# Mutating a minibinder against a Paenibacillus thioredoxin family protein

The target was a thioredoxin family protein from Paenibacillus.

Target sequence: MKSISAQQLIDQVQDGTLRDRLDAVYVYSPLCGTCALGETMLTIALEALPQCRVYRMNINDAAKAAILLQITSVPCLIIWDRQDTSAPAQYIYAMQSVTYLYEQLSRGRG

Starting binder sequence: GRRLAELRRRLERLLAEIDAEVVRKVRSGEASSYAIRRFLAAFMMYRRVRDEREAERAIRYARRVLRAARQ

Predicted structure:
Amino acid sequence: MKSISAQQLIDQVQDGTLRDRLDAVYVYSPLCGTCALGETMLTIALEALPQCRVYRMNINDAAKAAILLQITSVPCLIIWDRQDTSAPAQYIYAMQSVTYLYEQLSRGRG
Amino acid sequence: GRRLAELRRRLERLLAEIDAEVVRKVRSGEASSYAIRRFLAAFMMYRRVRDEREAERAIRYARRVLRAARQ
Repeated sequence: MKSISAQQLIDQVQDGTLRDRLDAVYVYSPLCGTCALGETMLTIALEALPQCRVYRMNINDAAKAAILLQITSVPCLIIWDRQDTSAPAQYIYAMQSVTYLYEQLSRGRG
Repeated sequence: GRRLAELRRRLERLLAEIDAEVVRKVRSGEASSYAIRRFLAAFMMYRRVRDEREAERAIRYARRVLRAARQ
């Protein structure tokens, strides 16, 4: 899973190019044990979604991005609909299961 | 029909049990790439089910995967 910096994410939100470049962002902290499990579950789901573009972002370096995107806790998976650019982003804070993550990531793609 | 819908629900329940077993093994550091690939194969069979025959095949496979995941 590739990394994205907070500044890169902010720039893409502000210039309107975000949905051309990515499908989701997994927001984590290195100090968060449940974030490590969630990332592994997400990586398993992504093996079945090879065209899904998911990036990881460290919240500890991301205060402006957290405010801009209204991120309230970690782990957080934020999903943007590629086809319906007017749809709000979906925020997932509970990594319920691998199948659940797969289903959430597959709904927003064409 | 009704029979296919019942088979799909049974398969979904089997997949949920496999998913839970895989997650438990990931949490404990015991998950193998082989176990993960078998889970994904069962899930992809489920996604492709179009009729009762395919559903029954997927159920048989999912049962084997679940047994292996439980040891």

The structures and binding outcomes described here were computed rather than measured, so however plausible, they remain predictions.

## The two binder helices facing the target

The first design combined V26I and F43Q. Val26, on the binder's first helix, had rested against the target's Leu37 and Thr40, and Phe43, on the second, against its Thr99 and Tyr102. The design ranked far lower than the start. It could not be placed reliably on the target, leaving no contacts to show which mutation mattered.

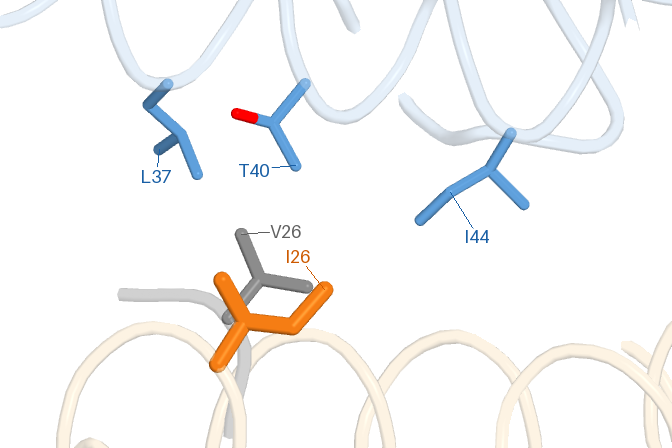
V26I overlaid on the earlier pose, with the old side chain gray, the new one orange, and target Leu37, Thr40 and Ile44 blue. Each close-up shows one of several predicted models, with close polar atoms joined by dashes; a bond that most other predictions lack is treated as absent in the text.

Next, F39M and F43Y changed two binder rings that had covered the target's Val98 and its Thr99 and Tyr102, respectively. This was a much poorer predicted binder, with no dependable binding geometry. Losing one ring or adding a hydroxyl to the other may have spoiled the fit.

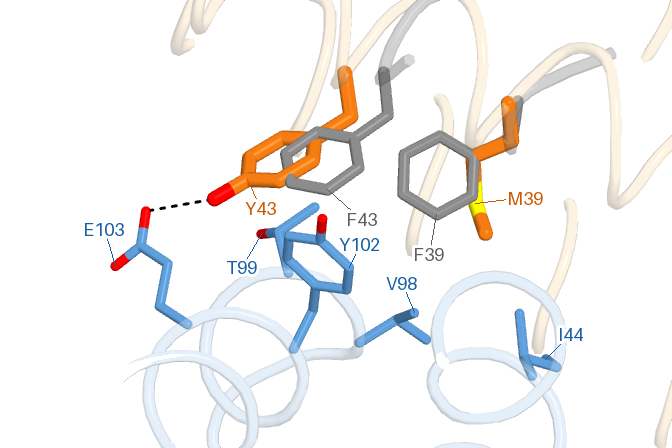
F39M and F43Y with target Ile44, Val98, Thr99, Tyr102 and Glu103.

D19K came with L40F. The binder's Asp19 had sat against target Ser97 and Val98, hydrogen bonding to the backbone of Val98 and Thr99 and to the Thr99 side chain. Binder Leu40 had touched target Ile44 and Glu47. The pair was predicted to bind far worse, and its placement was uncertain. A carboxylate suits the exposed amides at the start of a helix, which lysine probably could not satisfy, though the bulkier phenylalanine may also have contributed.

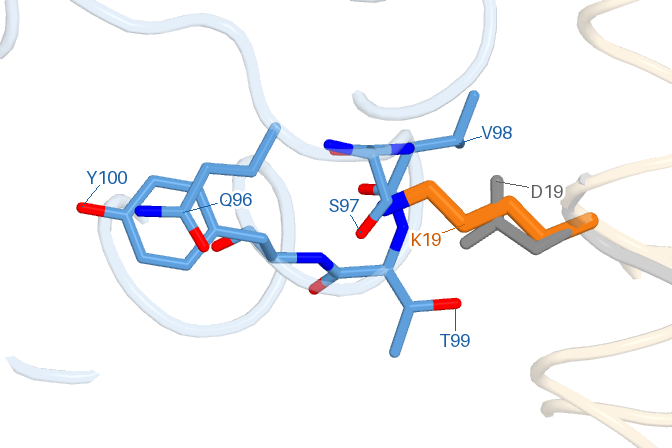
D19K overlaid on the earlier pose, near target Ser97, Val98 and Thr99.

F43H alone replaced the binder ring lying against target Thr99 and Tyr102. It ranked far below the running best and yielded no trustworthy complex. Histidine is aromatic but smaller and more polar, which suggested that this site favored a large nonpolar face.

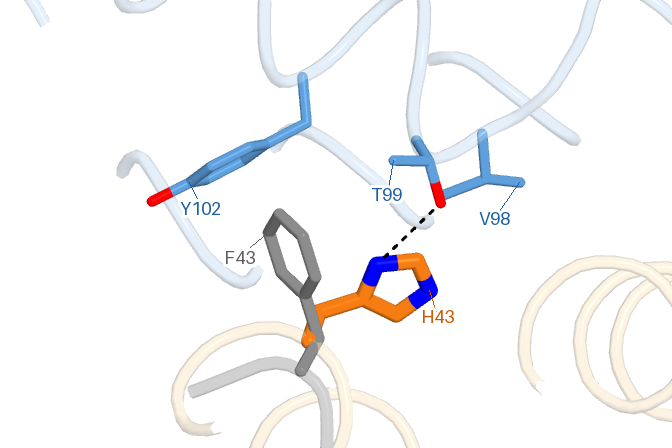
F43H with target Val98, Thr99 and Tyr102.

V22W and V23I enlarged neighboring binder valines, of which Val22 had grazed target Ile44 and Val23 had contacted target Met41. The result was a far poorer predicted binder without a well-defined position. Either larger side chain might have crowded the first helix away from the target.

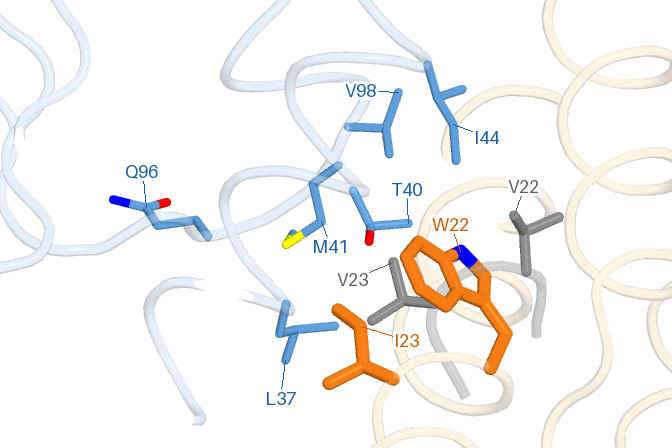
V22W and V23I among target Leu37, Thr40, Met41, Ile44 and Val98.

In the next design, D19N neutralized the binder aspartate bonded to target Val98 and Thr99, while I36K replaced an isoleucine touching target Ile44. It was predicted to bind much worse, and no reliable arrangement emerged. Weaker hydrogen bonds or a charge beside a hydrophobic residue could each have been responsible. The start remained the running best.

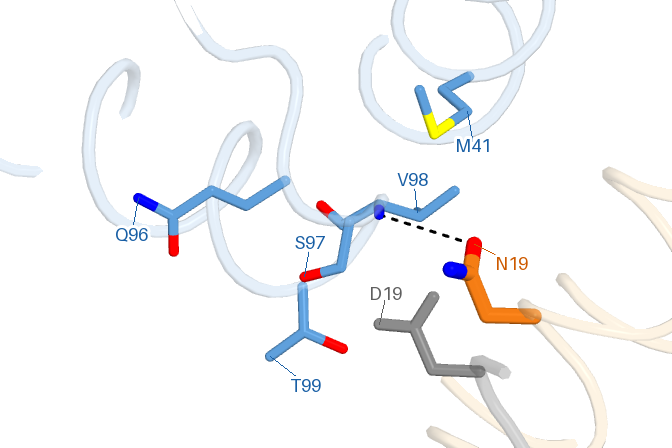
D19N beside target Ser97, Val98 and Thr99.

## Along the target helix from Leu37 to Ala48

R27E was paired with S33A. The binder's Arg27 had leaned on target Leu37, whereas its Ser33 had no consistent partner on the target. This design ranked far higher and became the running best, carrying both mutations forward.

Glu27 reached target Thr40 as well as Leu37. Binder Phe39, Phe43 and Met44 gained contacts with target Thr99, Glu103 and Tyr102, respectively, while binder Val26 left target Leu37, and binder Leu40 left target Ile44 and Glu47. Glutamate may have eased repulsion within the arginine-rich binder, and alanine may have steadied the second helix, but this design could not separate their effects.

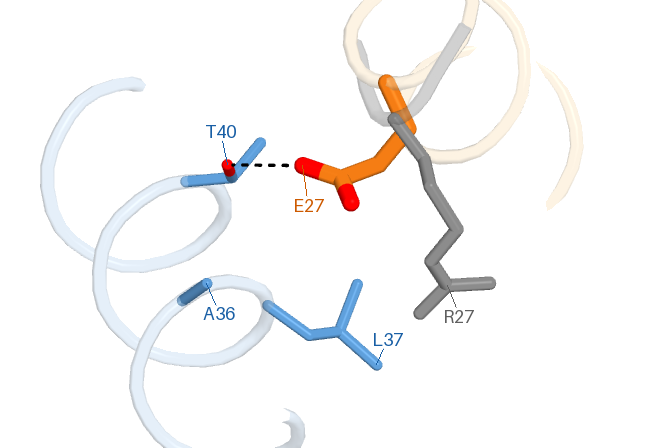
R27E with the old binder overlaid on the new pose, near target Ala36, Leu37 and Thr40.

I36V shortened a binder side chain that now only brushed target Ile44 and Glu47. The design was predicted to bind worse. Valine brushed the same residues, but a salt bridge that the running best made between binder Arg47 and target Glu103 disappeared. The local contacts did not explain this.

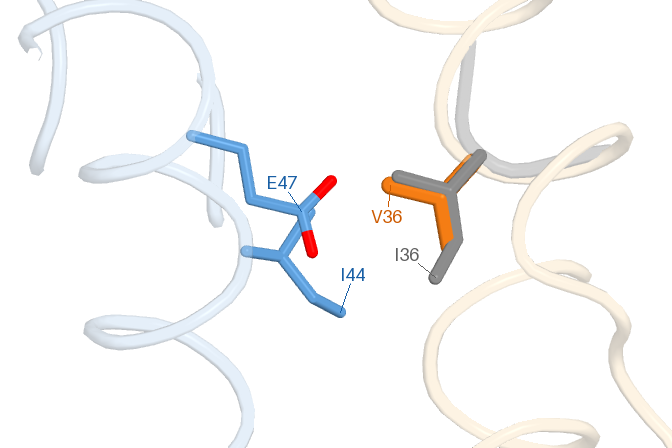
I36V with target Ile44 and Glu47.

V26A and M44F followed, where binder Val26 had contacted target Thr40 and Ile44, and binder Met44 had met target Tyr102. Together they ranked much lower. Phe44 kept Tyr102 and added target Ala48, but Ala26 scarcely reached Thr40. Binder Phe39 lost target Ile44, binder Phe43 lost target Glu103, and the salt bridge broke. A cavity under one helix or extra bulk on the other may have tilted the binder.

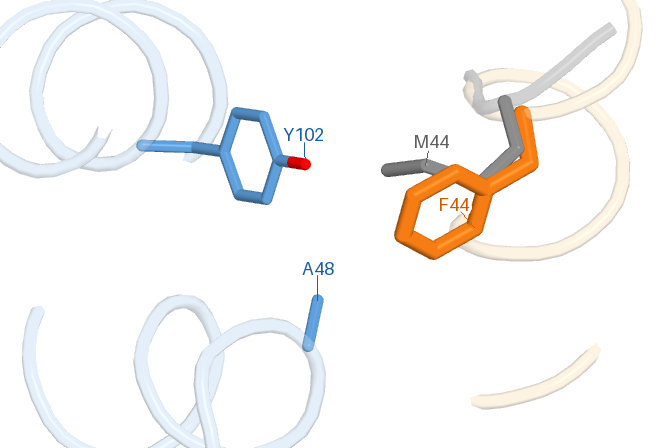
M44F beside target Ala48 and Tyr102.

V23I was then made alone, at the binder valine touching target Met41. It gave a far poorer predicted binder that could not be positioned with confidence. One added methylene was enough, suggesting that there was little spare room here.

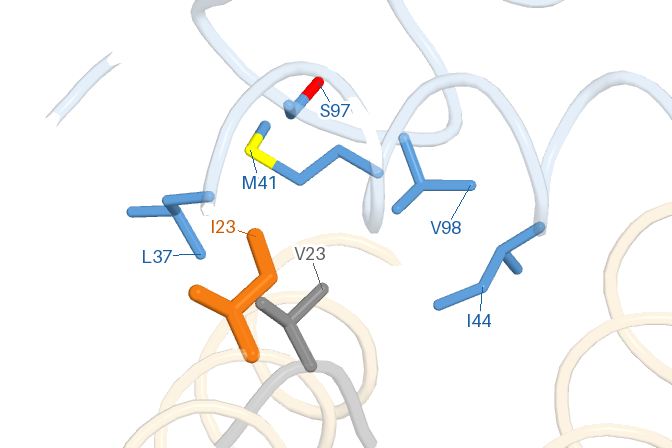
V23I among target Leu37, Met41, Ile44 and Val98.

E27K reversed the charge of the binder residue lying against target Leu37 and Thr40. The design ranked lower. Lys27 retained only Leu37, and again the Phe39 contact with target Ile44, the Phe43 contact with target Glu103 and the salt bridge were lost. Since Ala33 was unchanged, the glutamate itself appeared useful, perhaps through its effect on how the whole binder sat.

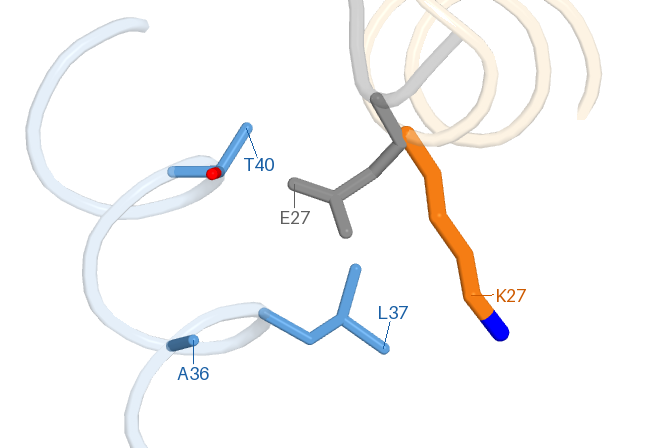
E27K near target Ala36, Leu37 and Thr40.

## Along the target segment from Ser97 to Glu103

V22I came with R47A. Binder Val22 had only skimmed target Ile44, but binder Arg47 had lain against target Tyr102 and formed the salt bridge to Glu103. This design was predicted to bind far worse, with no dependable pose. Removing the charge pair was a plausible cause, though added bulk at position 22 could not be excluded.

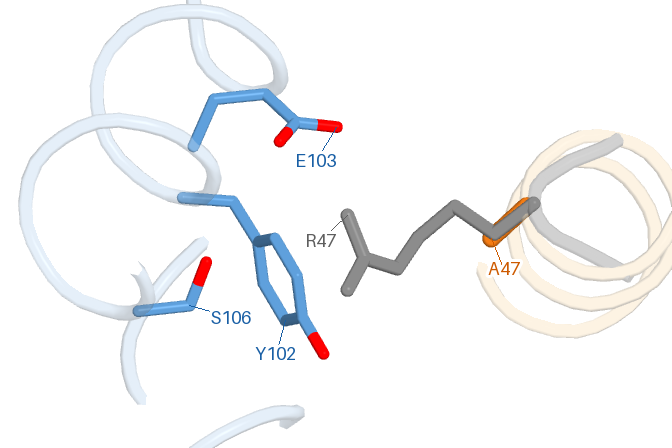
R47A overlaid on the earlier pose, with target Tyr102, Glu103 and Ser106.

D19E lengthened the binder's acidic side chain beside target Ser97, where aspartate had hydrogen bonded to Val98 and Thr99. This was a better predicted binder, and the mutation joined the running best. Glu19 still touched Ser97 and Val98 and kept the bond to the Val98 backbone, but gave up those to Thr99. Binder Leu40 regained target Glu47, and binder Arg47 packed more closely with target Glu103, while binder Val23 and Glu27 eased away from target Met41 and Leu37, respectively. The longer reach may have let the second helix settle while preserving an acidic anchor.

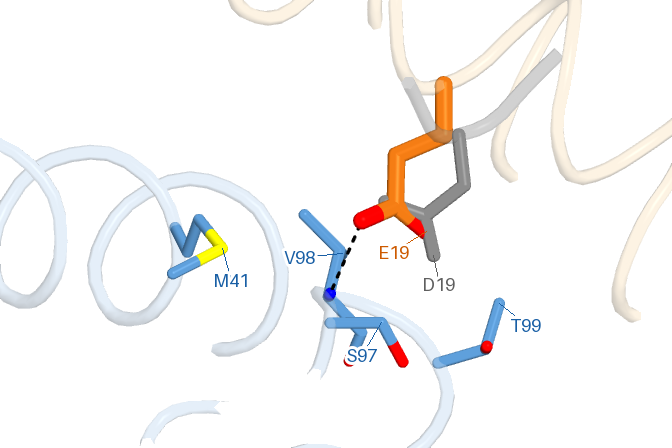
D19E with target Met41, Ser97, Val98 and Thr99.

R47Q replaced the binder arginine that contacted target Tyr102 and paired with Glu103. It ranked lower than the new running best. Gln47 made only glancing contact with either residue, probably because it was shorter and lacked the charge for a salt bridge.

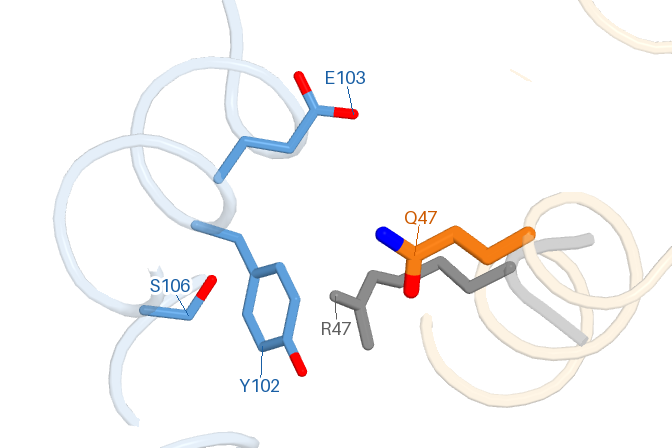
R47Q near target Tyr102, Glu103 and Ser106.

## Across both target helices

F39L and F43Y altered the binder's central rings. Phe39 had spanned target Ile44, Val98 and Thr99, and Phe43 had covered target Thr99, Tyr102 and Glu103. The design was predicted to bind much worse. Tyr43 kept those partners and added a hydrogen bond to Glu103, but Leu39 only grazed Ile44 and Val98. Binder Ile36 gained target Ile44, while binder Leu40 and Arg47 lost target Glu47 and Tyr102, respectively. The new bond apparently could not offset thinner packing, although tyrosine may have carried its own cost.

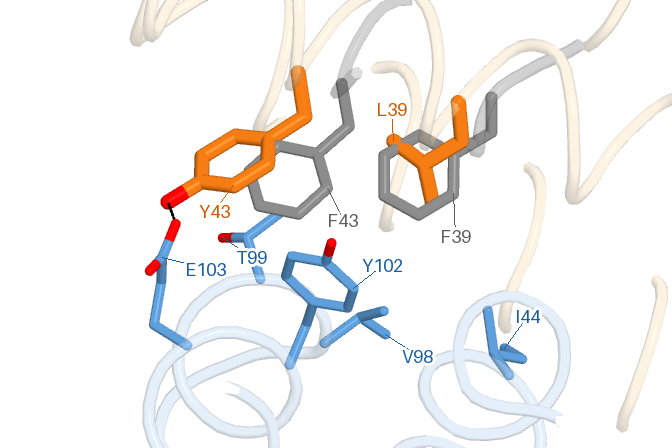
F39L and F43Y with target Ile44, Val98, Thr99, Tyr102 and Glu103.

V23R changed a binder valine by now loosely surrounded by target Leu37, Thr40, Met41, Ile44 and Val98. It ranked far lower, and the complex became uncertain. As with isoleucine, size was a likely problem, compounded here by a charge in mostly nonpolar surroundings.

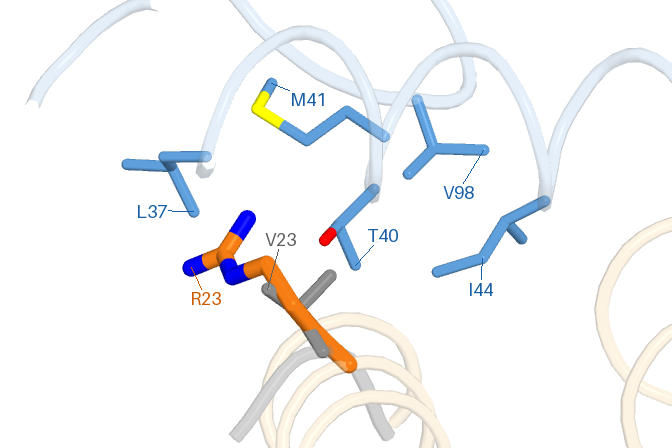
V23R among target Leu37, Thr40, Met41, Ile44 and Val98.

E19V and E27I exchanged two binder glutamates for branched hydrophobic residues. Glu19 had touched target Ser97 and bonded to the Val98 backbone, and Glu27 had met target Thr40. A much poorer predicted binder resulted, with no reliable placement. Valine's side chain cannot accept a hydrogen bond, but either mutation could have driven the loss.

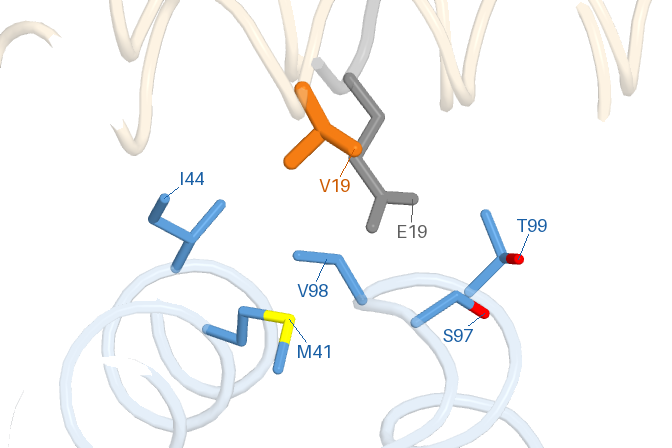
E19V near target Ser97, Val98 and Thr99.

L40Q put an amide where the binder's leucine had rested on target Glu47 and Ala48. The design was predicted to bind far worse and had no well-supported pose. Glutamine is roughly as large as leucine, so the loss of nonpolar surface was the likelier explanation.

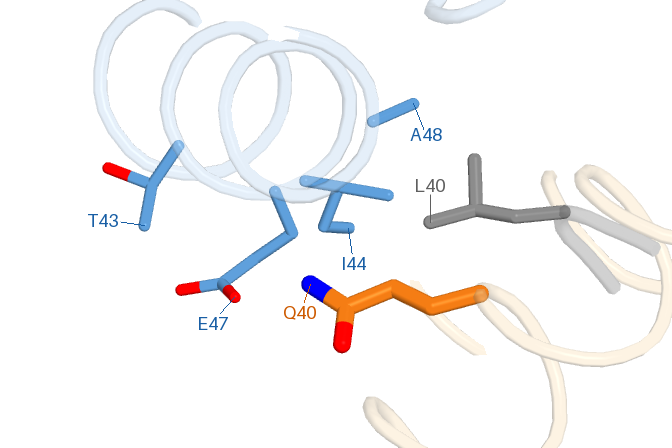
L40Q with target Thr43, Ile44, Glu47 and Ala48.

## The whole interface

The best design overall carried D19E, R27E and S33A. It ranked far higher than the start, and its interface was predicted with confidence.

Final binder sequence: GRRLAELRRRLERLLAEIEAEVVRKVESGEASAYAIRRFLAAFMMYRRVRDEREAERAIRYARRVLRAARQ

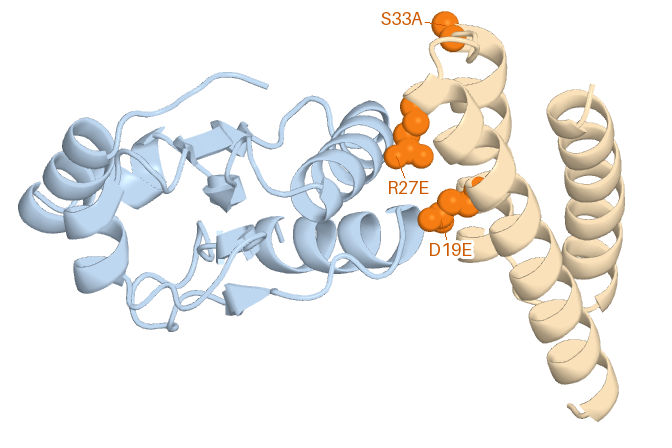
The final complex, with the target pale blue, the binder pale orange, and the side chains changed by D19E, R27E and S33A as orange spheres.

The predictions favored a nonpolar center spanning two target helices. Binder Phe39 bridged target Ile44, Val98 and Thr99, and binder Phe43 covered target Thr99, Tyr102 and Glu103. Around them, binder Val26 met target Thr40 and Ile44, binder Ile36 and Leu40 lay by target Glu47, and binder Met44 touched target Tyr102.

At the edges, they favored charged binder residues: glutamate at 19 to accept a hydrogen bond from the target's Val98 backbone, glutamate at 27 beside target Thr40, and arginine at 47 to pair with target Glu103. Alanine at 33 was carried along but never tested alone.

Single mutations argued against enlarging binder Val23, shortening Ile36, making Leu40 or Phe43 more polar, reversing the charge of Glu27 or neutralizing Arg47. The case for keeping Val26, Phe39 and Met44, and for avoiding nonacidic residues at 19, rested on paired mutations and was less certain.